Side-Chain Swaps on a Helical Minibinder for a Bacterial CBS Domain Protein

One phenylalanine on this target is touched by four different residues of the starting binder, more than any other residue of the site. The target is a bacterial CBS domain-containing protein, or possibly one domain of it, and the binder is a helical minibinder of 94 residues.

Target sequence: MKIKDIMIRDVTGALASCKLADLIEILSRHKITGLPVVNNNQEVVGFISLHDIISAALPNYLEIINSDSILSEFIQLSKSLKEYSQHPAEEFMRKNIVTIDEDDNEVLAADLLIRNKIQRLPVLRDGKLVGIVTLTDICRVLMYEKK
Starting binder sequence: GETLREALERLEESGDASRAELQKRFKEVLEVAKKSSADEIEEMQDFIKEMFKRNKGNKRMREVLSALALLFAIFLAFDGDSDAYIKALQIVIS

Modelled complex:
């Protein structure tokens, strides 16, 4: 079964030049924690998540949760995030991302989702973002097909 | 025991206090939060947002509240709650 027959086609990618403030509004509207980053040709150049943004400002934040310095560190984290709000998404994105072609099959998609521990796999046609597929989508189609 | 809402209200009452007193109240909130359910922490994200709005003239309190919002979002991340991260970042950016 081809991924183009399974995927969600109503997808949003952020432009690499998108300011983080505008990105947060997109994530809020769609109730998601991350999305693909695209260039002006709709080619996927990365992926950006809320975790990536926080980690850029404070790489070891989980290690300091129980320290006596946590208030001062998180105040500084807040200041860094406010400053970053006008910076482009490409500054914070992961460039080593996993994608799949729309003509690939569901077995490969499921393997990539599981092995890479990701929830949303960008789907490409000729290198351009055309959809998103999830493990839930694959499971739903496999269960329906057997009927 | 003290509720998370009561701890937050006590922190807000210390808005004119020294940095040392604010740090003490912040730590008290954290200790209560560690014993709180995810639902209680999530409810308090909305309460922190309202506290942030009503303290617009108190820069130090707003910094503390922004730090708390981020910390609560991290606590909720273990439950996979994306809404908490978004609410925290909206507070910080505003």

That phenylalanine is Phe74. Near it in the sequence, the target also offers Ile65, Ile70, Leu71, Ile75, Leu77 and Leu81, which are met mostly by helices 2 and 4 of the binder. Helix 5 of the binder meets a second group that includes Ala21, Ile24, Leu27, Ser28, Leu50 and Ile54. Charged target residues such as Lys31, Asp68, Lys79 and Lys82 also belong to the site. All the structures and outcomes below come from computer prediction, and no experiment has tested them. The starting design is the first parent; a mutant becomes the new parent only if it is predicted to do better. Try guessing each answer before reading on.

1. What does Leu71Ser do to affinity for the target? Leu71 is on helix 4 of the binder, where it touches the target's Ile65, Ile70 and Phe74. The swap is predicted to lower affinity plainly, so the parent stays. Ser71 keeps only Phe74, while the binder's Gln23 picks up Ser69. The likely reason is that a small polar side chain covers less of this greasy surface than leucine does.

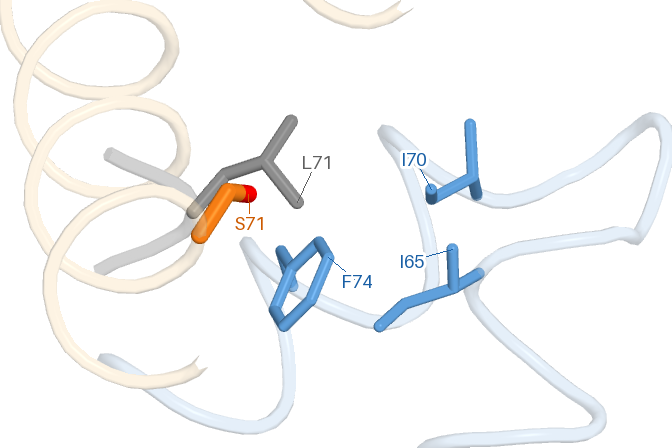
Close-up of Leu71Ser, with the old side chain in gray, the new one in orange and the target's Ile65, Ile70 and Phe74 in blue. Each close-up shows one of several predicted models, with close polar atoms joined by dashes; the text follows the consensus of the predictions, so the two can differ.

2. We need a binder at least as good as the parent. Does the Leu22His + Glu63Leu + Ser94Thr mutant clear that bar? Leu22, on helix 2, only grazes the target's Leu71. Glu63, on helix 4, touches Ile75 and forms a salt bridge with Lys79. Ser94, in the end loop, brushes Lys82. No: the mutant is predicted to fall far short, and the parent stays. The model gives no reliable placement, so there are no new contacts to read. Leucine cannot form the salt bridge to Lys79, which may contribute, but the three swaps are not separated.

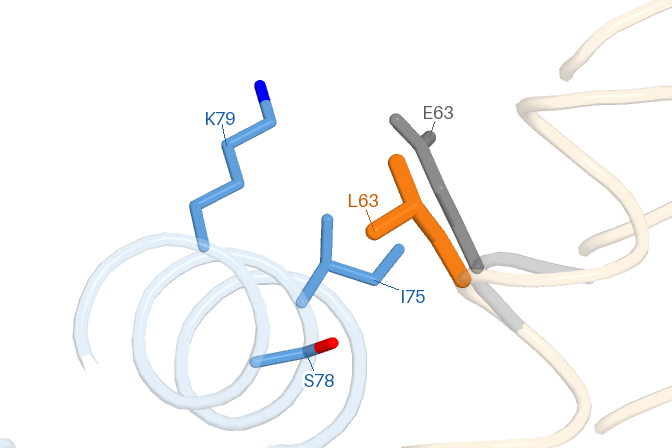
Close-up of Glu63Leu with the target's Ile75, Ser78 and Lys79.

3. Is the Gln90Lys mutant worth ordering, or does it bind worse than the parent? Gln90 is on helix 5 and hydrogen-bonds to the target's Ser28. Neither better nor worse: predicted binding is about the same, and the parent stays. Lys90 touches Ile24 and forms a salt bridge with Glu25. Elsewhere there are small gains, such as Phe26 on Phe74, and small losses, such as Leu89 from Ile24. Probably the new charge pair makes up for the lost hydrogen bond.

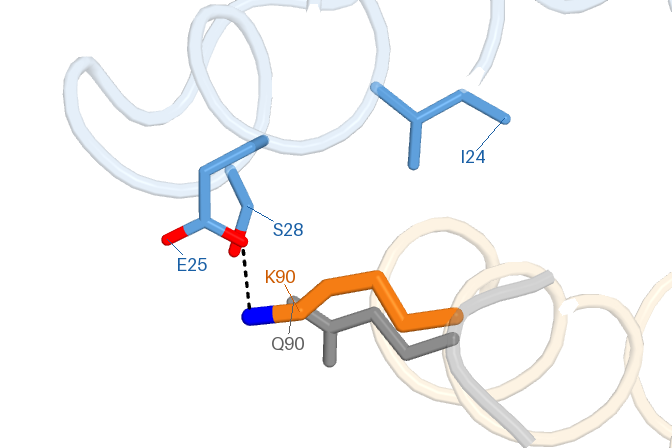
Close-up of Gln90Lys with the target's Ile24, Glu25 and Ser28.

4. How does Phe26Leu + Lys27Leu + Ile86Val affect complex formation? On helix 2, Phe26 touches the target's Leu71 and Lys27 forms a salt bridge with Asp68. On helix 5, Ile86 touches Leu27 and Ser28. Complex formation is predicted to be strongly disfavoured, and the parent stays. No trustworthy pose comes back, so the new contacts are unknown. Leu27 has no charge to offer Asp68, which is one plausible cost, though the blame cannot be divided among the three.

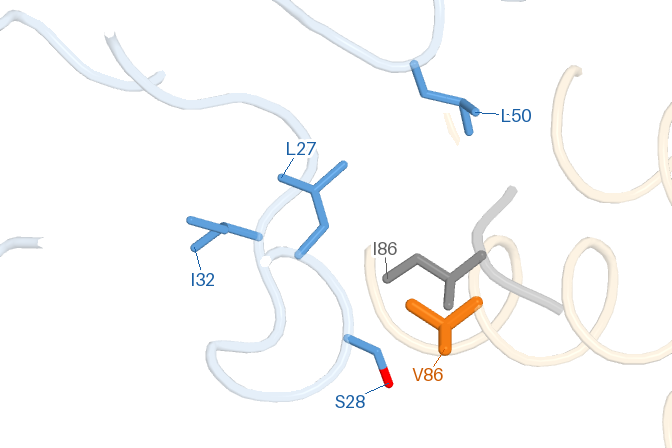
Close-up of Ile86Val with the target's Leu27, Ser28, Ile32 and Leu50.

5. What happens to affinity with Glu63Leu + Val64Phe? These neighbours are on helix 4: Glu63 touches Ile75 and pairs with Lys79 of the target, and Val64 touches Leu71. Affinity is predicted to drop by a large margin, and the parent stays. Again the model does not settle on a pose. The swap at 63 removes the negative charge facing Lys79, a likely part of the problem, but the larger side chain at 64 arrives with it and could matter as much.

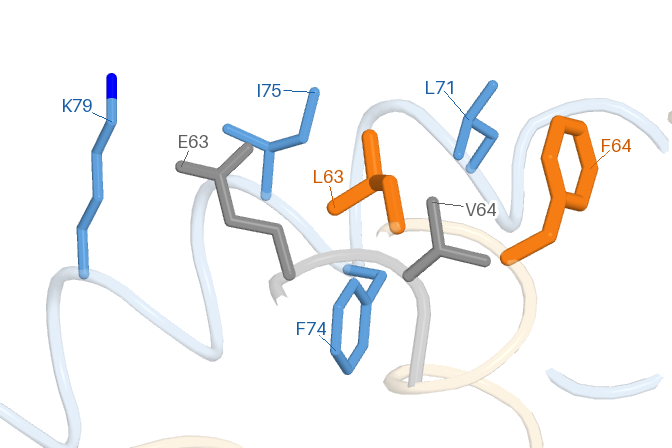
Close-up of Glu63Leu + Val64Phe with the target's Leu71, Phe74, Ile75 and Lys79.

6. Does the Leu71Phe + Tyr85Phe mutant at least equal the parent? Leu71 touches the target's Ile65, Ile70 and Phe74; Tyr85, on helix 5, touches Leu50 and Ile54. No, it is predicted to fall plainly short, and the parent stays. Phe71 keeps Ile65 and Phe74 but loses Ile70, while Phe85 keeps both old contacts. Lys27 gains Ile70, and Phe78 gains Tyr61. Perhaps the bulkier ring fits less well than leucine at 71, but the pair was tried only together.

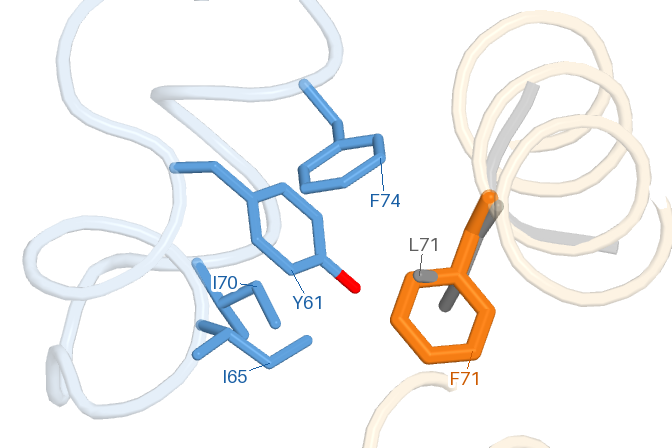
Close-up of Leu71Phe with the target's Tyr61, Ile65, Ile70 and Phe74.

7. Suppose the Arg19Glu + Tyr85Lys + Ile86Glu mutant is up for ordering. Is it better or worse than the parent? Arg19, on helix 2, has no steady contact. Tyr85 touches the target's Leu50 and Ile54, and Ile86 touches Leu27 and Ser28. Worse: binding is predicted to drop plainly, and the parent stays. Glu19 grazes Leu71, Lys85 brushes Thr33 and Leu50, and Glu86 keeps only Ser28. Ser82, Leu89 and Val92 each lose a contact too. The likely reason is that charged groups suit the greasy surroundings of 85 and 86 poorly, though the swaps are not separated.

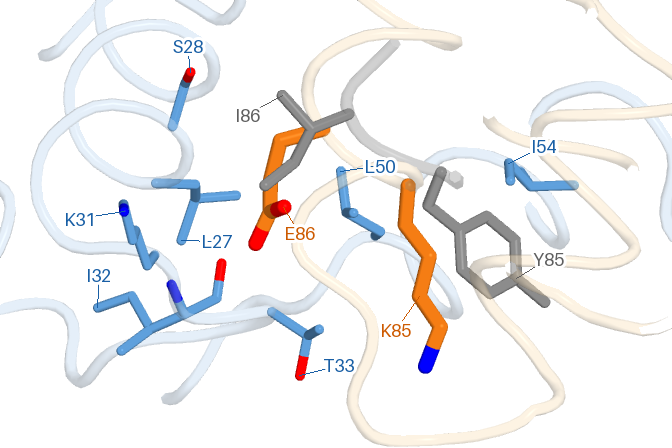
Close-up of Ile86Glu + Tyr85Lys with the target's Leu27, Ser28, Lys31, Ile32, Thr33, Leu50 and Ile54.

8. Predict what Phe26Leu + Ile74Arg does to complex formation. Phe26 touches the target's Leu71, and Ile74, on helix 4, touches Tyr61 and Phe74. Complex formation is predicted to be about unaffected, and the parent stays. Leu26 reaches Ile70, Leu71 and Phe74, while Arg74 touches Ile54, Leu58 and Tyr61. Arg19 gains a hydrogen bond to Ser72, but Glu63 loses its salt bridge with Lys79. An explanation that fits is that the long carbon chain of arginine can still cover greasy residues.

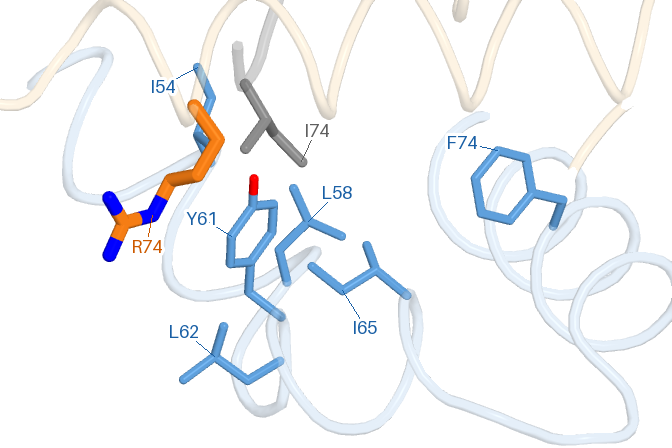
Close-up of Ile74Arg with the target's Ile54, Leu58, Tyr61, Leu62, Ile65 and Phe74.

9. Where does Ile86Met take affinity for the target? Ile86 touches the target's Leu27 and Ser28 from helix 5, and this swap is made alone. Affinity is predicted to go down plainly, so the parent stays. Met86 keeps both contacts and even adds Leu50, so the contacts do not explain the loss. One possibility is that methionine, the more flexible side chain, costs more to hold in place.

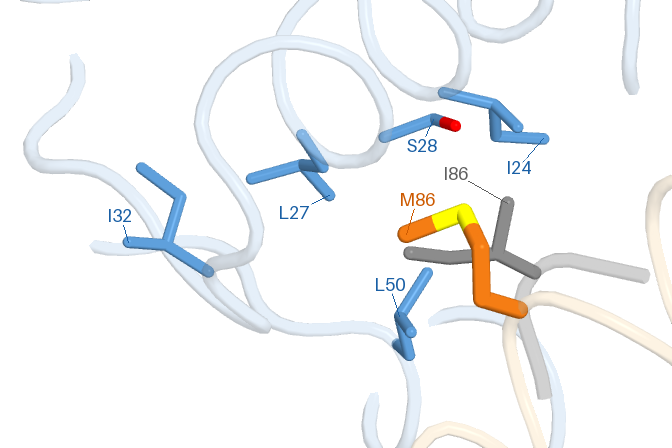
Close-up of Ile86Met with the target's Ile24, Leu27, Ser28, Ile32 and Leu50.

10. Can the Lys27Ile + Leu70Met + Ser82Thr mutant match the parent? Lys27 pairs with the target's Asp68. Leu70, on helix 4, touches Phe74, Leu77, Ser78 and Leu81, and Ser82, on helix 5, touches Thr33. No, it is predicted to come out plainly behind, and the parent stays. Ile27 has no steady contact, Met70 gains Ile54 but loses Ser78 and Leu81, and Thr82 still meets Thr33. Losing the charge pair with Asp68 may explain part of this, but no swap is isolated.

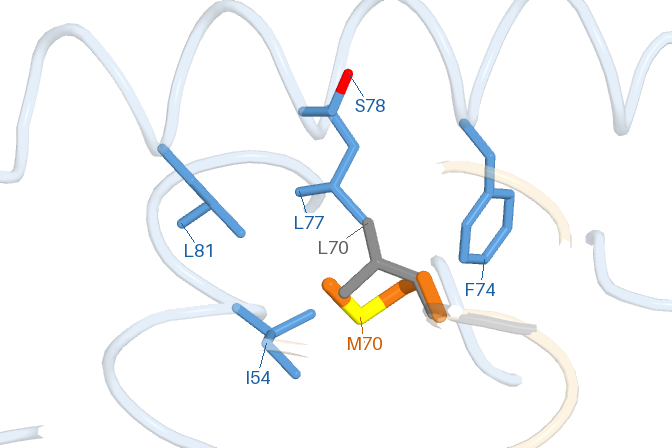
Close-up of Leu70Met with the target's Ile54, Phe74, Leu77, Ser78 and Leu81.

11. Should the Lys27Glu + Ala67Leu + Leu71Pro mutant be ordered in place of the parent? Lys27 pairs with the target's Asp68, Ala67 on helix 4 touches Phe74 and Ile75, and Leu71 touches Ile65, Ile70 and Phe74. It looks much worse: binding is predicted to drop sharply, and the parent stays. The model finds no dependable pose. Proline tends to break helices, and position 71 is within one, so that swap is a strong suspect, though not a proven one in this company.

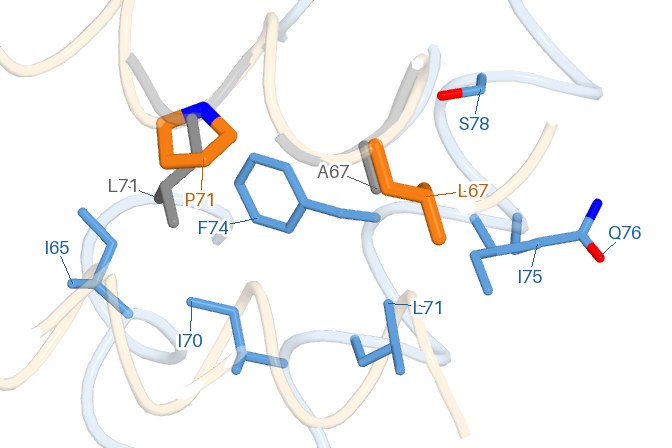
Close-up of Ala67Leu + Leu71Pro, with the mutant laid onto the earlier design's pose and the target's Ile65, Ile70, Leu71, Phe74, Ile75, Gln76 and Ser78.

12. What is the predicted outcome of Asp83Gln for the complex? Asp83 is on helix 5 and has no steady contact with the target. Complex formation is predicted to be plainly favoured, and this mutant becomes the new parent. The side chain of Gln83 hydrogen-bonds to the backbone of the target's Lys31 and touches Lys31 and Thr33. The likely reason is reach: glutamine is longer than aspartate, and its amide can hydrogen-bond to a backbone.

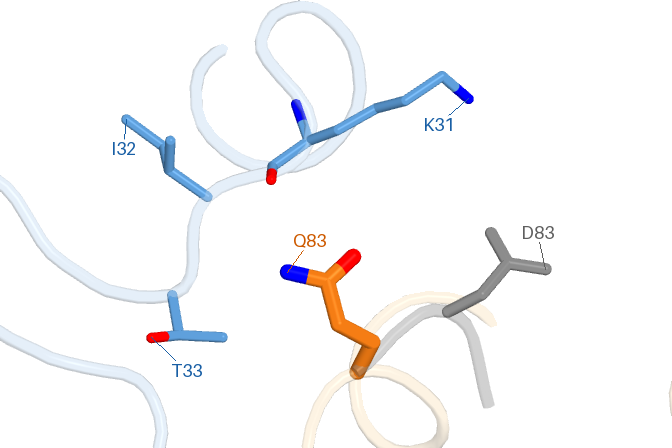
Close-up of Asp83Gln with the target's Lys31, Ile32 and Thr33.

13. In the parent that now carries Gln83, what do Lys24Arg + Lys53Glu + Tyr85Ser do to affinity? Lys24 on helix 2 and Lys53 on helix 3 have no steady contact; Tyr85 touches the target's Leu50 and Ile54. Affinity is predicted to rise plainly, and the triple mutant becomes the parent. Arg24 and Glu53 still touch nothing steadily, and Ser85 keeps only Leu50. Gln90 gains a hydrogen bond to Glu25, yet Lys27 loses its salt bridge with Asp68. These contacts do not clearly explain the gain, and it cannot be credited to any one swap.

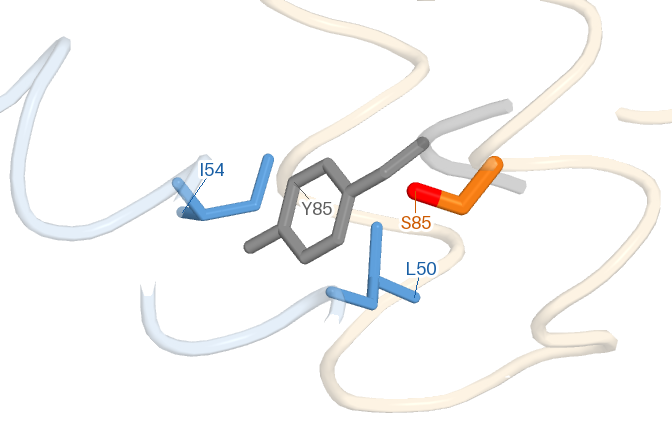
Close-up of Tyr85Ser with the target's Leu50 and Ile54.

14. Is the Ile93Gln mutant at least as good as this parent? Ile93, near the end of helix 5, touches the target's Ala21, Ile24 and Ser85. No, it is predicted to fall short by a wide margin, and the parent stays. Gln93 only grazes Ala21, Ile24, Lys82 and Ser85. Leu89 loses Ile54, and the backbone of Ser94 loses its hydrogen bond to Lys82. A polar amide is probably a poor replacement for a greasy side chain beside Ala21 and Ile24.

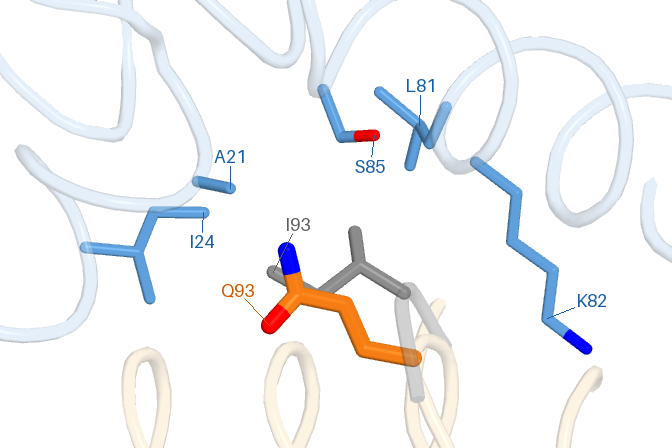
Close-up of Ile93Gln with the target's Ala21, Ile24, Leu81, Lys82 and Ser85.

15. If the choice is between the parent and its Phe26Gln mutant, which should bind better? Phe26 here touches the target's Ile70 and Leu71. The mutant is the worse choice, with a large predicted drop in binding, and the parent stays. Gln26 keeps only Leu71, and the whole pose shifts. Gln23 loses its hydrogen bond to the backbone of Asp68, and Val64 loses Leu71. The likely cause is the exchange of a large aromatic ring for a polar chain on a greasy surface.

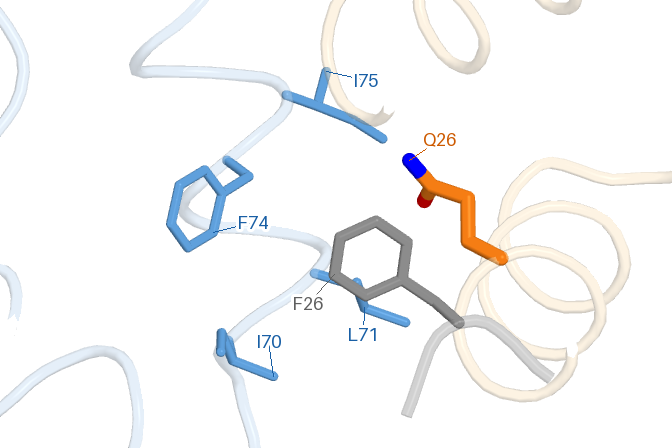
Close-up of Phe26Gln with the target's Ile70, Leu71, Phe74 and Ile75.

16. How should Gln23Asn + Arg60Gln change complex formation? The side chain of Gln23, on helix 2, hydrogen-bonds to the backbone of the target's Asp68 and touches Ser69 and Leu71. Arg60, on helix 4, has no steady contact. Complex formation is predicted to be plainly favoured, and the double mutant becomes the parent. Asn23 hydrogen-bonds to the backbone of Asp68, Ile70 and Leu71, while Gln60 still touches nothing steadily. Those added hydrogen bonds are the likelier reason, though the two swaps were not tried apart.

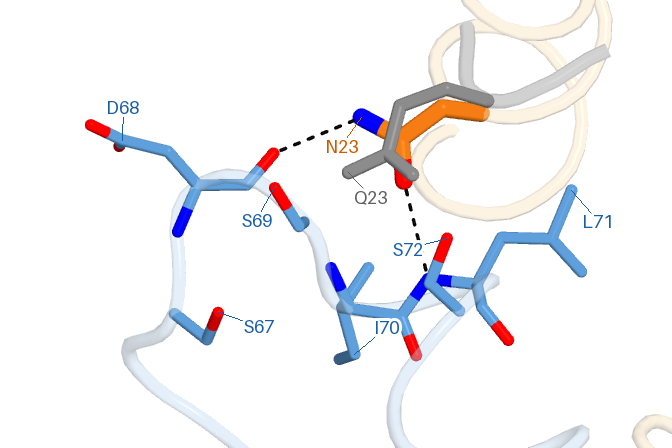
Close-up of Gln23Asn with the target's Ser67, Asp68, Ser69, Ile70, Leu71 and Ser72.

17. Back at position 90, what does Gln90Lys do to affinity in this newest parent? Gln90 now touches the target's Ile24 and hydrogen-bonds to Glu25 and Ser28. Affinity is predicted to stay about the same, and the parent stays. Lys90 forms a salt bridge with Glu25 and keeps a hydrogen bond to Ser28, while Ile93 gains Ile24. Here too, one polar arrangement seems to stand in for another.

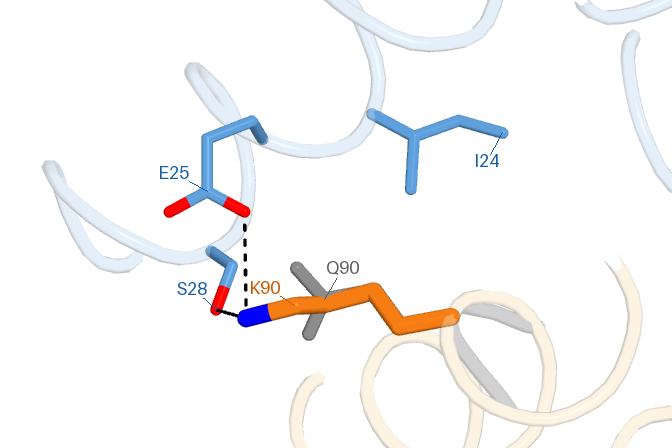
Close-up of Gln90Lys with the target's Ile24, Glu25 and Ser28.

The overall best is therefore the mutant that brought in Asn23 and Gln60, on top of Arg24, Glu53, Gln83 and Ser85. It is predicted to bind far better than the starting design.

Final binder sequence: GETLREALERLEESGDASRAELNRRFKEVLEVAKKSSADEIEEMQDFIKEMFERNKGNKQMREVLSALALLFAIFLAFDGDSQASIKALQIVIS

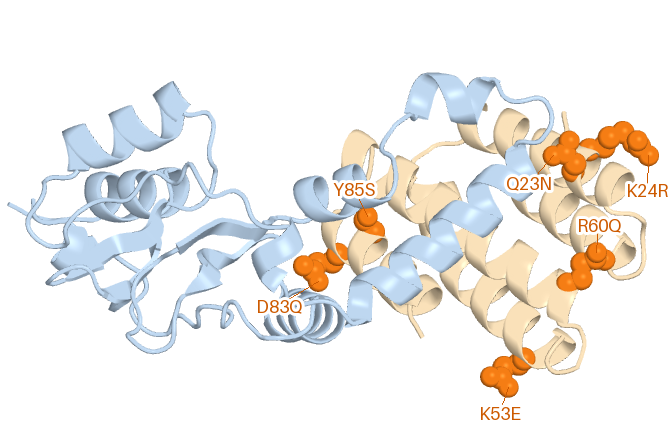
The whole final complex, with the target in pale blue, the binder in pale orange and the side chains that differ from the start as orange spheres.

What does this target want from a binder? The predictions favor greasy side chains where helices 2 and 4 meet Ile65, Ile70, Leu71 and Phe74. Position 71 does best with leucine: serine alone costs affinity, and phenylalanine and proline appear only in losing groups. Position 26 should avoid glutamine; leucine there breaks even in one pairing but sits in a losing group in another. Position 74 seems to accept arginine in place of isoleucine, at least alongside Leu26.

On helix 5, the predictions favor isoleucine at 93, where glutamine is very costly, and at 86, where even methionine loses. Position 83 wants a side chain that can reach the backbone near Lys31, as glutamine does. Position 90 takes glutamine or lysine equally well beside Glu25 and Ser28. Serine at 85 arrived in a winning group, so its own share is unknown.

At the polar edges, asparagine at 23 suits the exposed backbone from Asp68 to Leu71, with some doubt because Gln60 came with it. Keeping Glu63 opposite Lys79 and Lys27 near Asp68 is the cautious choice, since every swap tried at either position belonged to a losing group. Above all, avoid putting polar side chains where the target is greasy, and avoid proline within the contact helices.